User: An arginine on the target meets a tyrosine, an aspartate and a leucine of my 80-residue minibinder. The target is the Fido domain of the probable protein adenylyltransferase aq_aa38 from Aquifex aeolicus.

Target: VSEALILWIYENLWKGFNVPKGYRKSDMVIFGAKFSPPPPYVVPNLIRTIVNWLRNEKTIDVVKKSIIFHTLFEVIHPFPDGNGRVGRILLNAILVENGLLNVAFRNREKYISALREAEEGAIVVVEKLSR

Starting binder: DDEYTDEFIEEMIKIYRELGDKNPEEISRRSAEAMRRIAKKYGVKLRVIPGTLAELALKVARPPNYKKFLRRLFGDPDDQ

The two are predicted to dock like this:
């Protein structure tokens, strides 16, 4: 996983649609979230930070590491649209690189509820990295 | 190996472009089917992770020291 790959996934997900390229330039609201994503000017640095962490972290079980990355990514909320889809593609790519088959999210409401709970620690980290 | 993962990513993009985000069971079924096909093509053995994404996320986040653990990962030494 690299910053270039993240951007490539977003742009190919939306190929042929009229959406802005690259990271968002506006503040965002996430439906049902207890937090506001970081301001757009810090988004590229935040993404680089979590990608560098992902590449260098070698002490954490890969499933746990991929979940931590996923929650940080979704809190950063780097794109104007499709963050959930991009984030899930990245999660499964991390697993597949490590010889693991993807995990199903089968029930949207349960997935969203679990994600909101799992994000509580990530919100604090992202806010601190954003200052 | 990069080619193996890249082919999977391309299939996931195709699936989400075709189905949108509204049918998680079908997305999951098609993703697993694609991954098994691609793994066979490249001679890769896959291990299945039991459980759903929701269940795994909660297992990671519910231990009581998780917030402190995350802060320490990103250079916040609370205990100094």
């Amino acid at each position: 996983v690299s910053e270039a790959l993240i951007l490539w996934i977003y742009e190919n997900l939306w190929k042929g649609f009229n959406v802005p390229k690259g990271y968002r330039k506006s503040d965002m609201v996430i439906f049902g979230a207890k937090f506001s994503p970081p301001p757009p000017y810090v988004v590229p640095n935040l993404i680089r930070t979590i990608v560098n962490w992902l590449r260098n972290e070698k002490t954490i079980d890969v499933v746990k590491k991929s979940i931590i990355f996923h929650t940080l990514f979704e809190v950063i909320h780097p794109f104007p649209d499709g963050n959930g889809r991009v984030g899930r593609i990245l999660l499964n790519a991390i697993l597949v690189e490590n010889g693991l088959l993807n995990v199903a999210f089968r029930n949207r409401e349960k997935y969203i509820s679990a994600l909101r709970e799992a994000e509580e620690g990530a919100i604090v980290v992202v806010e601190k990295l954003s200052r | 190996d990069d080619e193996y993962t890249d082919e999977f990513i391309e299939e996931m993009i195709k699936i989400y472009r075709e189905l949108g985000d509204k049918n998680p069971e079908e997305i999951s079924r098609r993703s697993a089917e694609a991954m098994r096909r691609i793994a066979k093509k490249y001679g890769v053995k896959l291990r299945v992770i039991p459980g759903t994404l929701a269940e795994l996320a909660l297992k990671v986040a519910r231990p009581p020291n998780y917030k402190k653990f995350l802060r320490r990962l990103f250079g916040d030494p609370d205990d100094q």

Reply: All structures and outcomes discussed here come from computation, not experiment.

User: Would the A32F variant outcompete the starting binder?

Reply: Plausibly yes, by a slight predicted margin. Binder Ala32, in helix 2, only grazes target Leu101, while the larger phenylalanine reaches target Val103. That nonpolar contact may explain the small gain. A32F is carried forward.

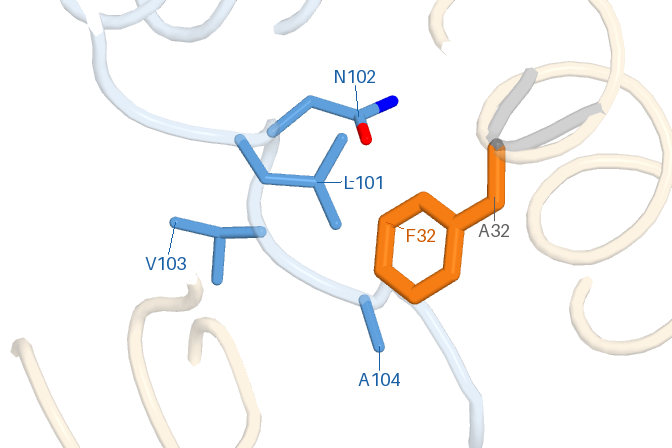
A32F beside target Leu101 and Val103, with the old side chain gray, the new one orange and target residues blue. The close-ups each come from a single predicted structure, whose polar contacts are dashed; some don't hold up in repeat predictions, and the text doesn't count them.

User: What do L46V, F69E and D76V do to the strength of that complex?

Reply: Nothing notable is predicted. Binder Val46 keeps the leucine's contacts with target Gly99 and Leu101. Binder Glu69 trades packing for a salt bridge to target Lys64, while Val76 makes the opposite trade at target Lys128. The edits are not kept.

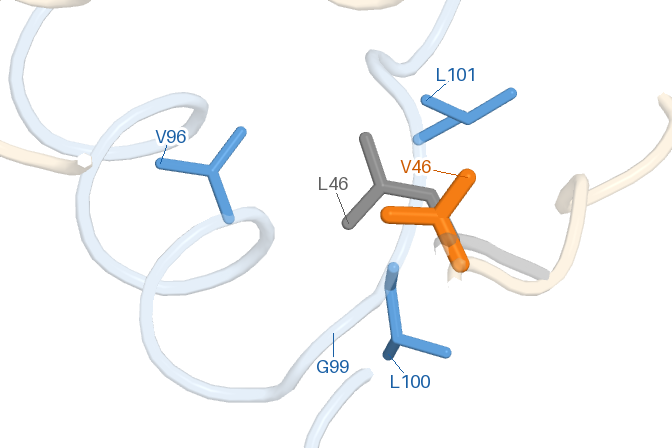
L46V near target Gly99 and Leu101.

User: Would you expect L46V alone to loosen the binder's hold?

Reply: No, the predicted hold is about the same. This loop residue shifts from target Gly99 to Leu100 and stays against Leu101, so a smaller nonpolar side chain seems sufficient. The best design so far stands.

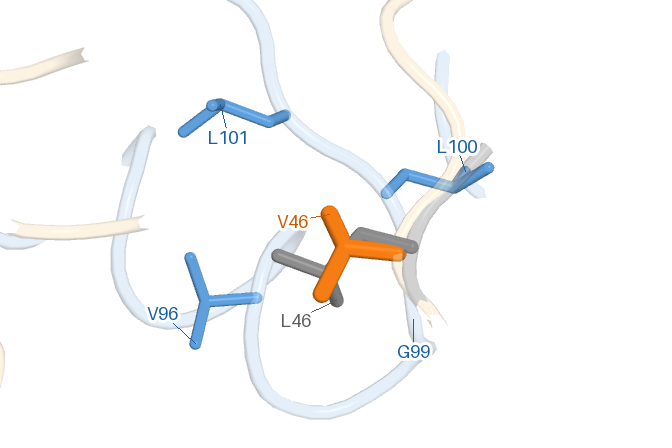
L46V with target Gly99, Leu100 and Leu101.

User: Would D2S with L46V outcompete the best design so far?

Reply: No, it is predicted to lose. Binder Ser2 replaces a like-charge encounter with target Glu97 by a hydrogen bond, which looks favorable, and Val46 packs as the leucine does. However, binder Pro24 loses target Phe105 and Arg106. The contacts at the edited positions do not explain the decline.

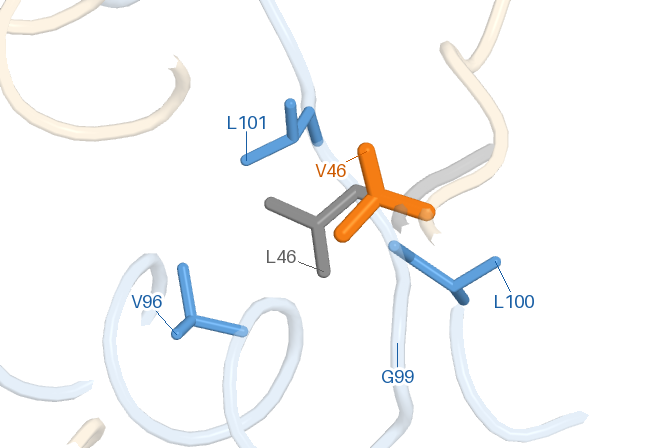
L46V beside target Val96, Gly99 and Leu101.

User: How do L46V, A57I and D76V affect the strength of the complex?

Reply: They are predicted to strengthen it. In helix 3, binder Ala57 touches only target Ile67, whereas isoleucine also reaches Tyr111 and Ala114, plausibly filling a nonpolar gap. Binder Val76 gives up a salt bridge to lie against target Val125 and Lys128, and Val46 keeps the same partners. A57I is the only edit here absent from earlier trials, but it is not isolated, so the gain belongs to the set. All three are carried forward.

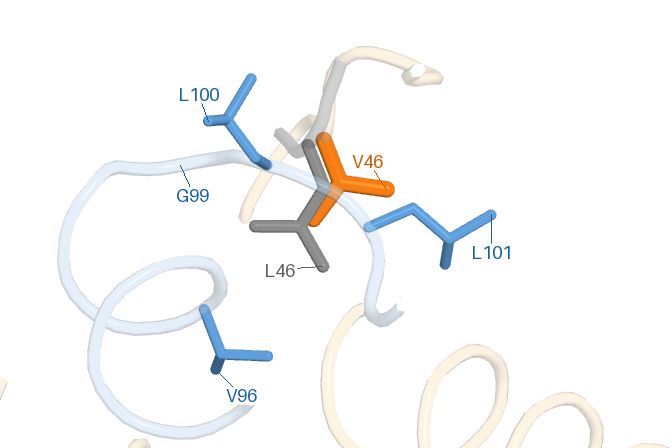
L46V alongside target Gly99, Leu100 and Leu101.

User: Would F69E loosen this new design's hold?

Reply: No, the modelled hold is essentially unchanged. Binder Phe69, in helix 4, rests on target Ile60 and Lys64. Glutamate instead pairs with that lysine's charge, perhaps offsetting the lost packing. Phenylalanine stays.

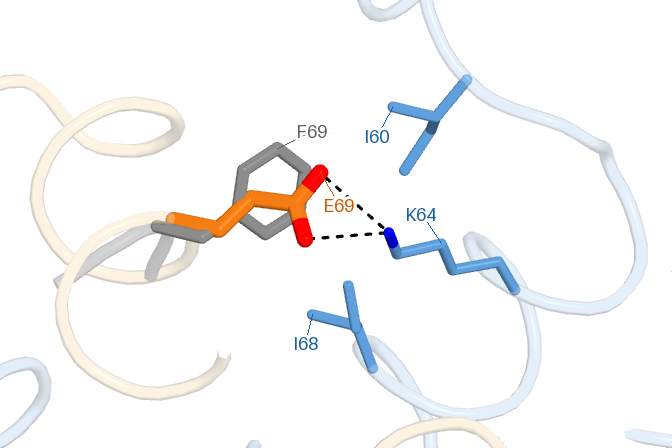
F69E near target Ile60 and Lys64.

User: Would a variant with S31Q and L73Y win a competition for the target?

Reply: No, it would be expected to lose to the best design so far. Binder Gln31 hydrogen-bonds to target Asn92 and the Asn102 backbone, where serine bonds only to Asn102. Binder Tyr73 keeps the leucine's contacts with target Trp53 and Ile60 and adds Ile68. Its polar ring may suit this greasy patch less well, though either edit could be responsible.

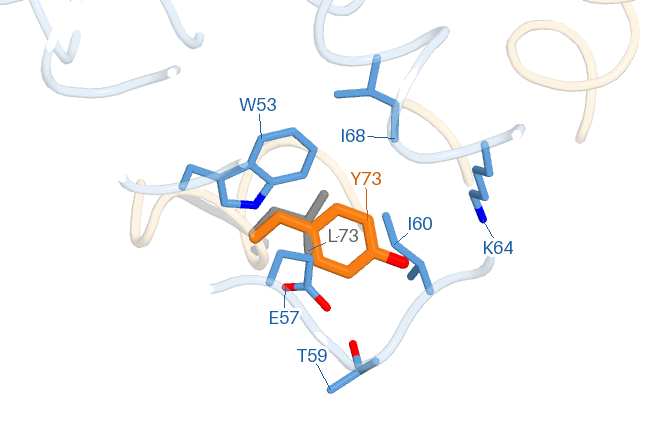
L73Y among target Trp53, Ile60 and Ile68.

User: What do M12Q and F32S do to the complex?

Reply: Its computed strength hardly moves. Binder Gln12, in helix 1, lies against target Ile89 as methionine does. Binder Ser32 gives up the ring's packing against target Leu101, Asn102 and Ala104 and just brushes Asn102, suggesting that the ring contributes only modestly. Neither edit is kept.

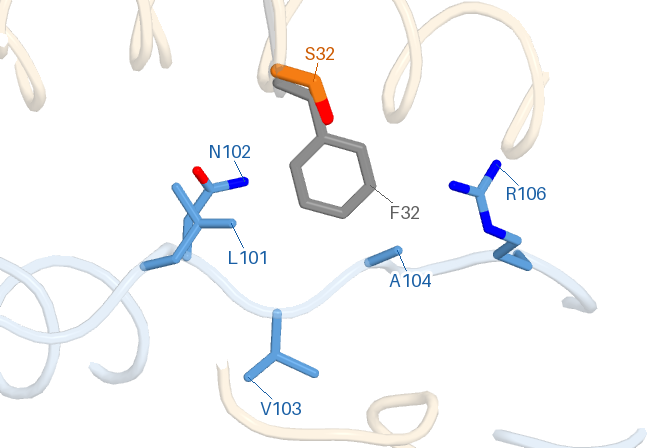
F32S beside target Leu101, Asn102 and Ala104.

User: Would you expect V46E and L70A to loosen the hold?

Reply: Yes, the predicted hold loosens greatly. Binder Glu46 leaves target Gly99 and Leu101 and finds no lasting partner. In helix 4, binder Ala70 loses the leucine's contacts with target Ile68 and Gly121 and only skims Val125. Nonpolar packing disappears in both places, so the cost cannot be assigned to either.

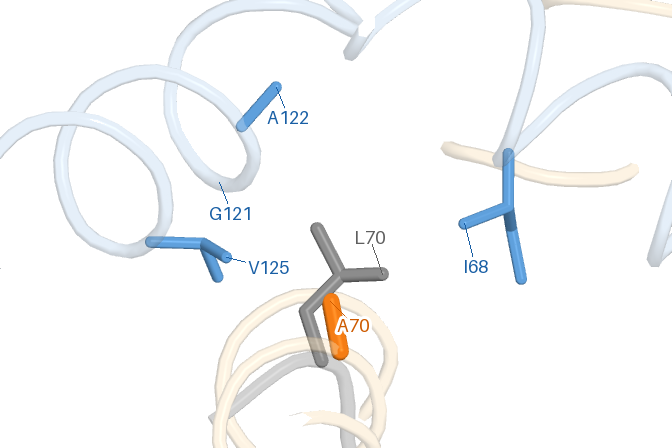
L70A with target Ile68, Gly121 and Val125.

User: Would S31F outcompete the best design so far?

Reply: Plausibly not; they are predicted to be evenly matched. Binder residue 31 exchanges a hydrogen bond with target Asn102 for packing against Val103, so it seems to tolerate either chemistry. Serine stays.

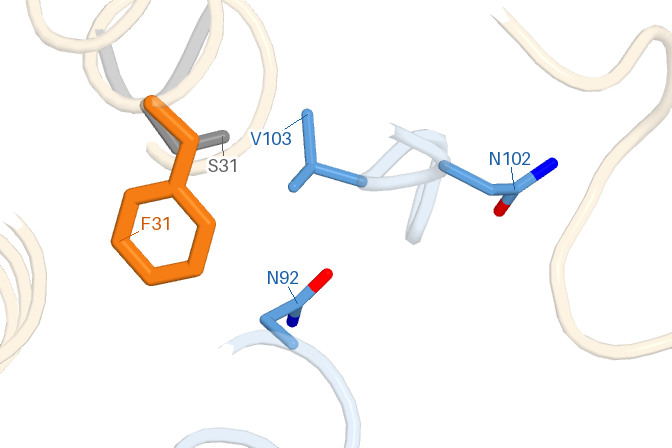
S31F near target Asn102 and Val103.

User: What happens to the strength of the complex with D21Y, K67E and L73H?

Reply: It is predicted to fall. Binder Asp21, in a loop, forms salt bridges with target Arg88 and Arg108, while tyrosine merely leans on Arg108. Binder Glu67 loses the lysine's bridge to target Glu120. Binder His73 hydrogen-bonds to target Glu57 but leaves Trp53. Lost charge pairing and lost packing could both contribute.

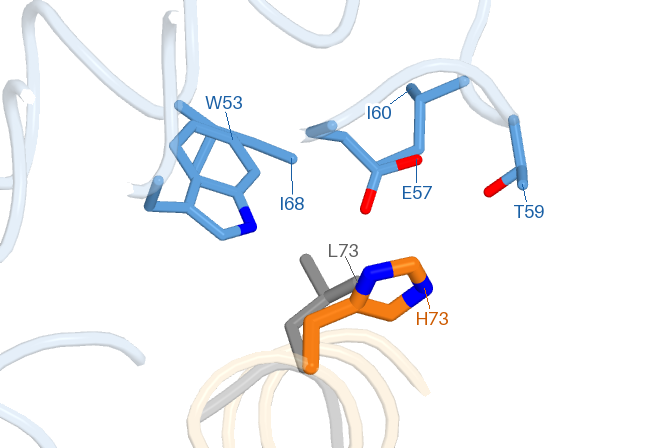
L73H among target Trp53, Glu57 and Ile60.

User: Would I13F and P24W loosen the binder's grip?

Reply: Yes, a looser grip is expected. Binder Phe13 keeps target Trp8, Ile9 and Asn12 and adds Ile89. Binder Trp24 leaves target Arg106 but reaches Arg88, Asn107, Arg108 and Tyr111. The wider contact does not explain the result; the large rings may strain the fit.

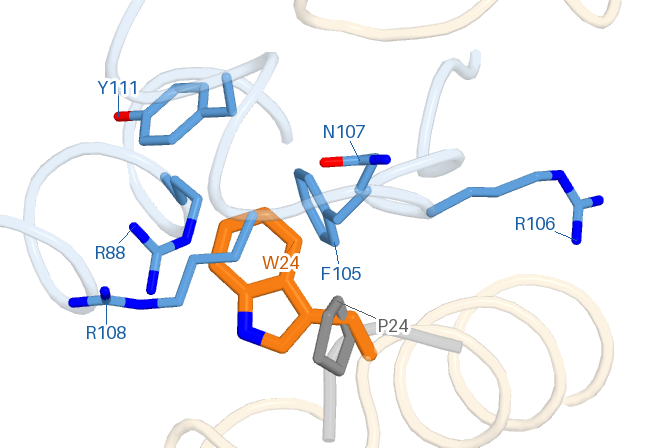
P24W with target Arg88, Phe105, Arg108 and Tyr111.

User: Could V48E outcompete the best design so far?

Reply: Plausibly not; the predictions put them level. Binder Val48, in a loop, scarcely meets target Leu101, and glutamate rests against it, presumably keeping its charge exposed to water. Valine stays.

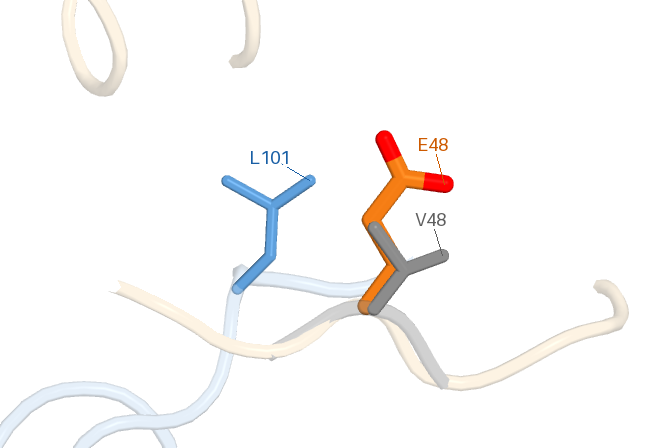
V48E beside target Leu101.

User: What do Y16Q, I49V and L70E do to the strength of the complex?

Reply: They are predicted to weaken it sharply. Binder Gln16 lacks the tyrosine's hydrogen bond to target Arg88, and the shorter binder Val49 no longer reaches target Leu95. Binder Glu70 leaves target Ile68 and Gly121 for a salt bridge with Lys128, which apparently cannot repay the combined losses.

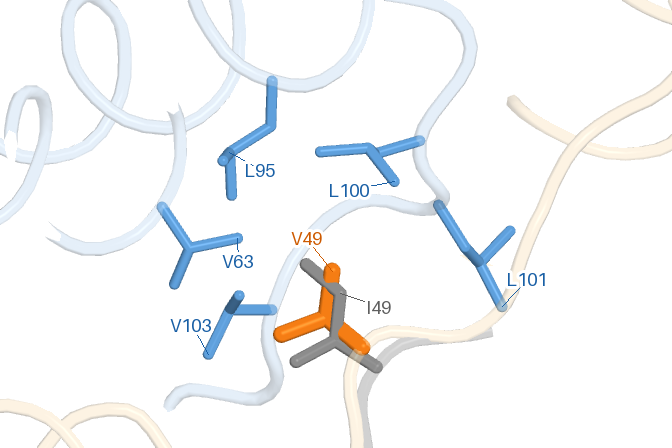
I49V among target Val63, Leu95, Leu100 and Val103.

User: Would you expect a looser hold with L70S and R71F?

Reply: Yes, the modelled hold loosens. Binder Ser70 loses target Ile68 and Gly121. Binder Arg71 only brushes target Val124 and Val125, and phenylalanine there makes no stable contact. Each trial that replaces binder Leu70 fares worse, which suggests its packing matters, although other edits always come along.

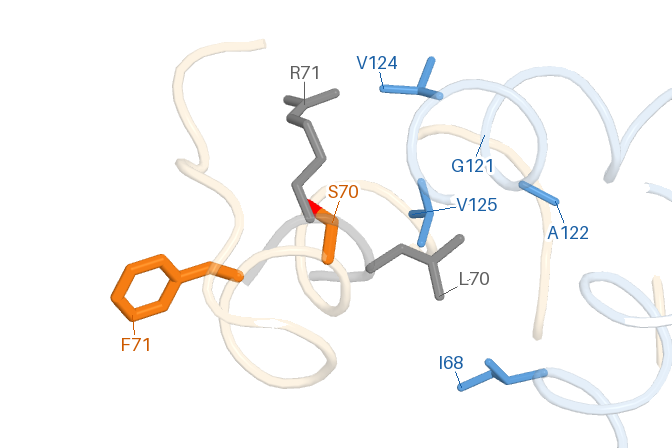
L70S and R71F near target Ile68, Gly121, Val124 and Val125.

User: Would F32S, A54E and K67Y together outcompete the best design so far?

Reply: Plausibly not; their predicted binding is similar. Binder Ser32 sheds packing, and Tyr67 stays against target Glu120 without the salt bridge. Binder Glu54 keeps the alanine's contact with target Lys110, adds Phe105 and Tyr111, and hydrogen-bonds to the Arg106 and Asn107 backbone. Gains and losses may cancel, and nothing is kept.

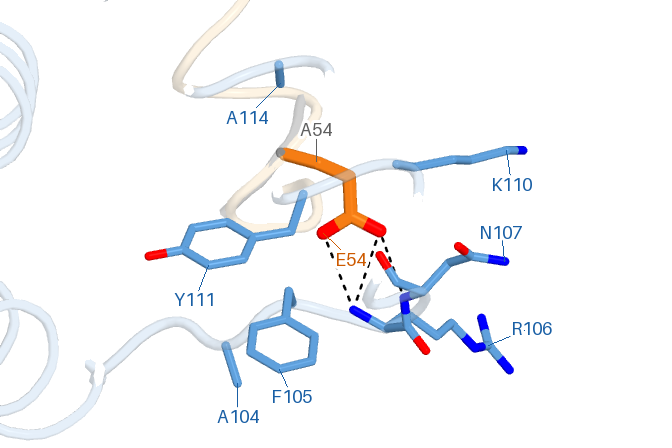
A54E with target Phe105, Arg106, Asn107, Lys110 and Tyr111.

User: What do D1M and D6L do to the strength of the complex?

Reply: They are predicted to strengthen it slightly. Binder Asp1 has no steady partner, whereas methionine settles against target Val1 and Leu5. Binder residue 6 makes no lasting target contact either way, and binder Asp2 no longer sits near the like charge of target Glu97. Added packing and reduced repulsion may both help, but neither edit is isolated. Both are kept.

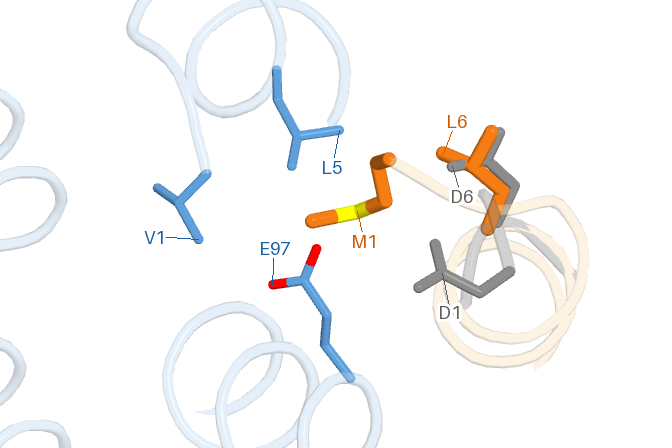
D1M and D6L near target Val1, Leu5 and Glu97, with the old binder laid onto the new pose.

User: Which design is best overall?

Reply: The one with D1M, D6L, A32F, L46V, A57I and D76V. It ranks far above the start, with a confidently predicted interface.

Its sequence is: MDEYTLEFIEEMIKIYRELGDKNPEEISRRSFEAMRRIAKKYGVKVRVIPGTLAELILKVARPPNYKKFLRRLFGVPDDQ

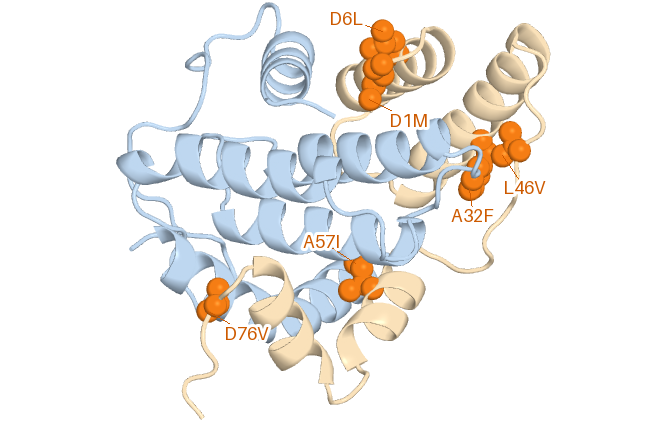
The whole final complex, with the target pale blue, the binder pale orange and side chains that differ from the start as orange spheres.

User: What does this target want from a binder?

Reply: The predictions favor well-fitted nonpolar side chains along helices 3 and 4: binder Ile57 against target Ile67, Tyr111 and Ala114, binder Leu70 against target Ile68 and Gly121, and binder Leu73 against target Trp53 and Ile60. Binder Ile9, Leu53 and Phe74 also pack broadly, though no trial varies them. Among polar contacts, the predictions favor keeping binder Asp21 paired with target Arg88 and Arg108, and binder Tyr16 bonded to that same Arg88.

Phenylalanine at binder position 32 and a less acidic, more nonpolar N-terminus offer small gains. Position 46 takes leucine or valine, and positions 31, 48 and 69 tolerate the different chemistry tried. The predictions disfavor variants with small or charged residues at 70, glutamate at 46, polar rings at 73, or bulky rings at 13 and 24. Most of these preferences rest on combined edits, so each position's share remains an inference.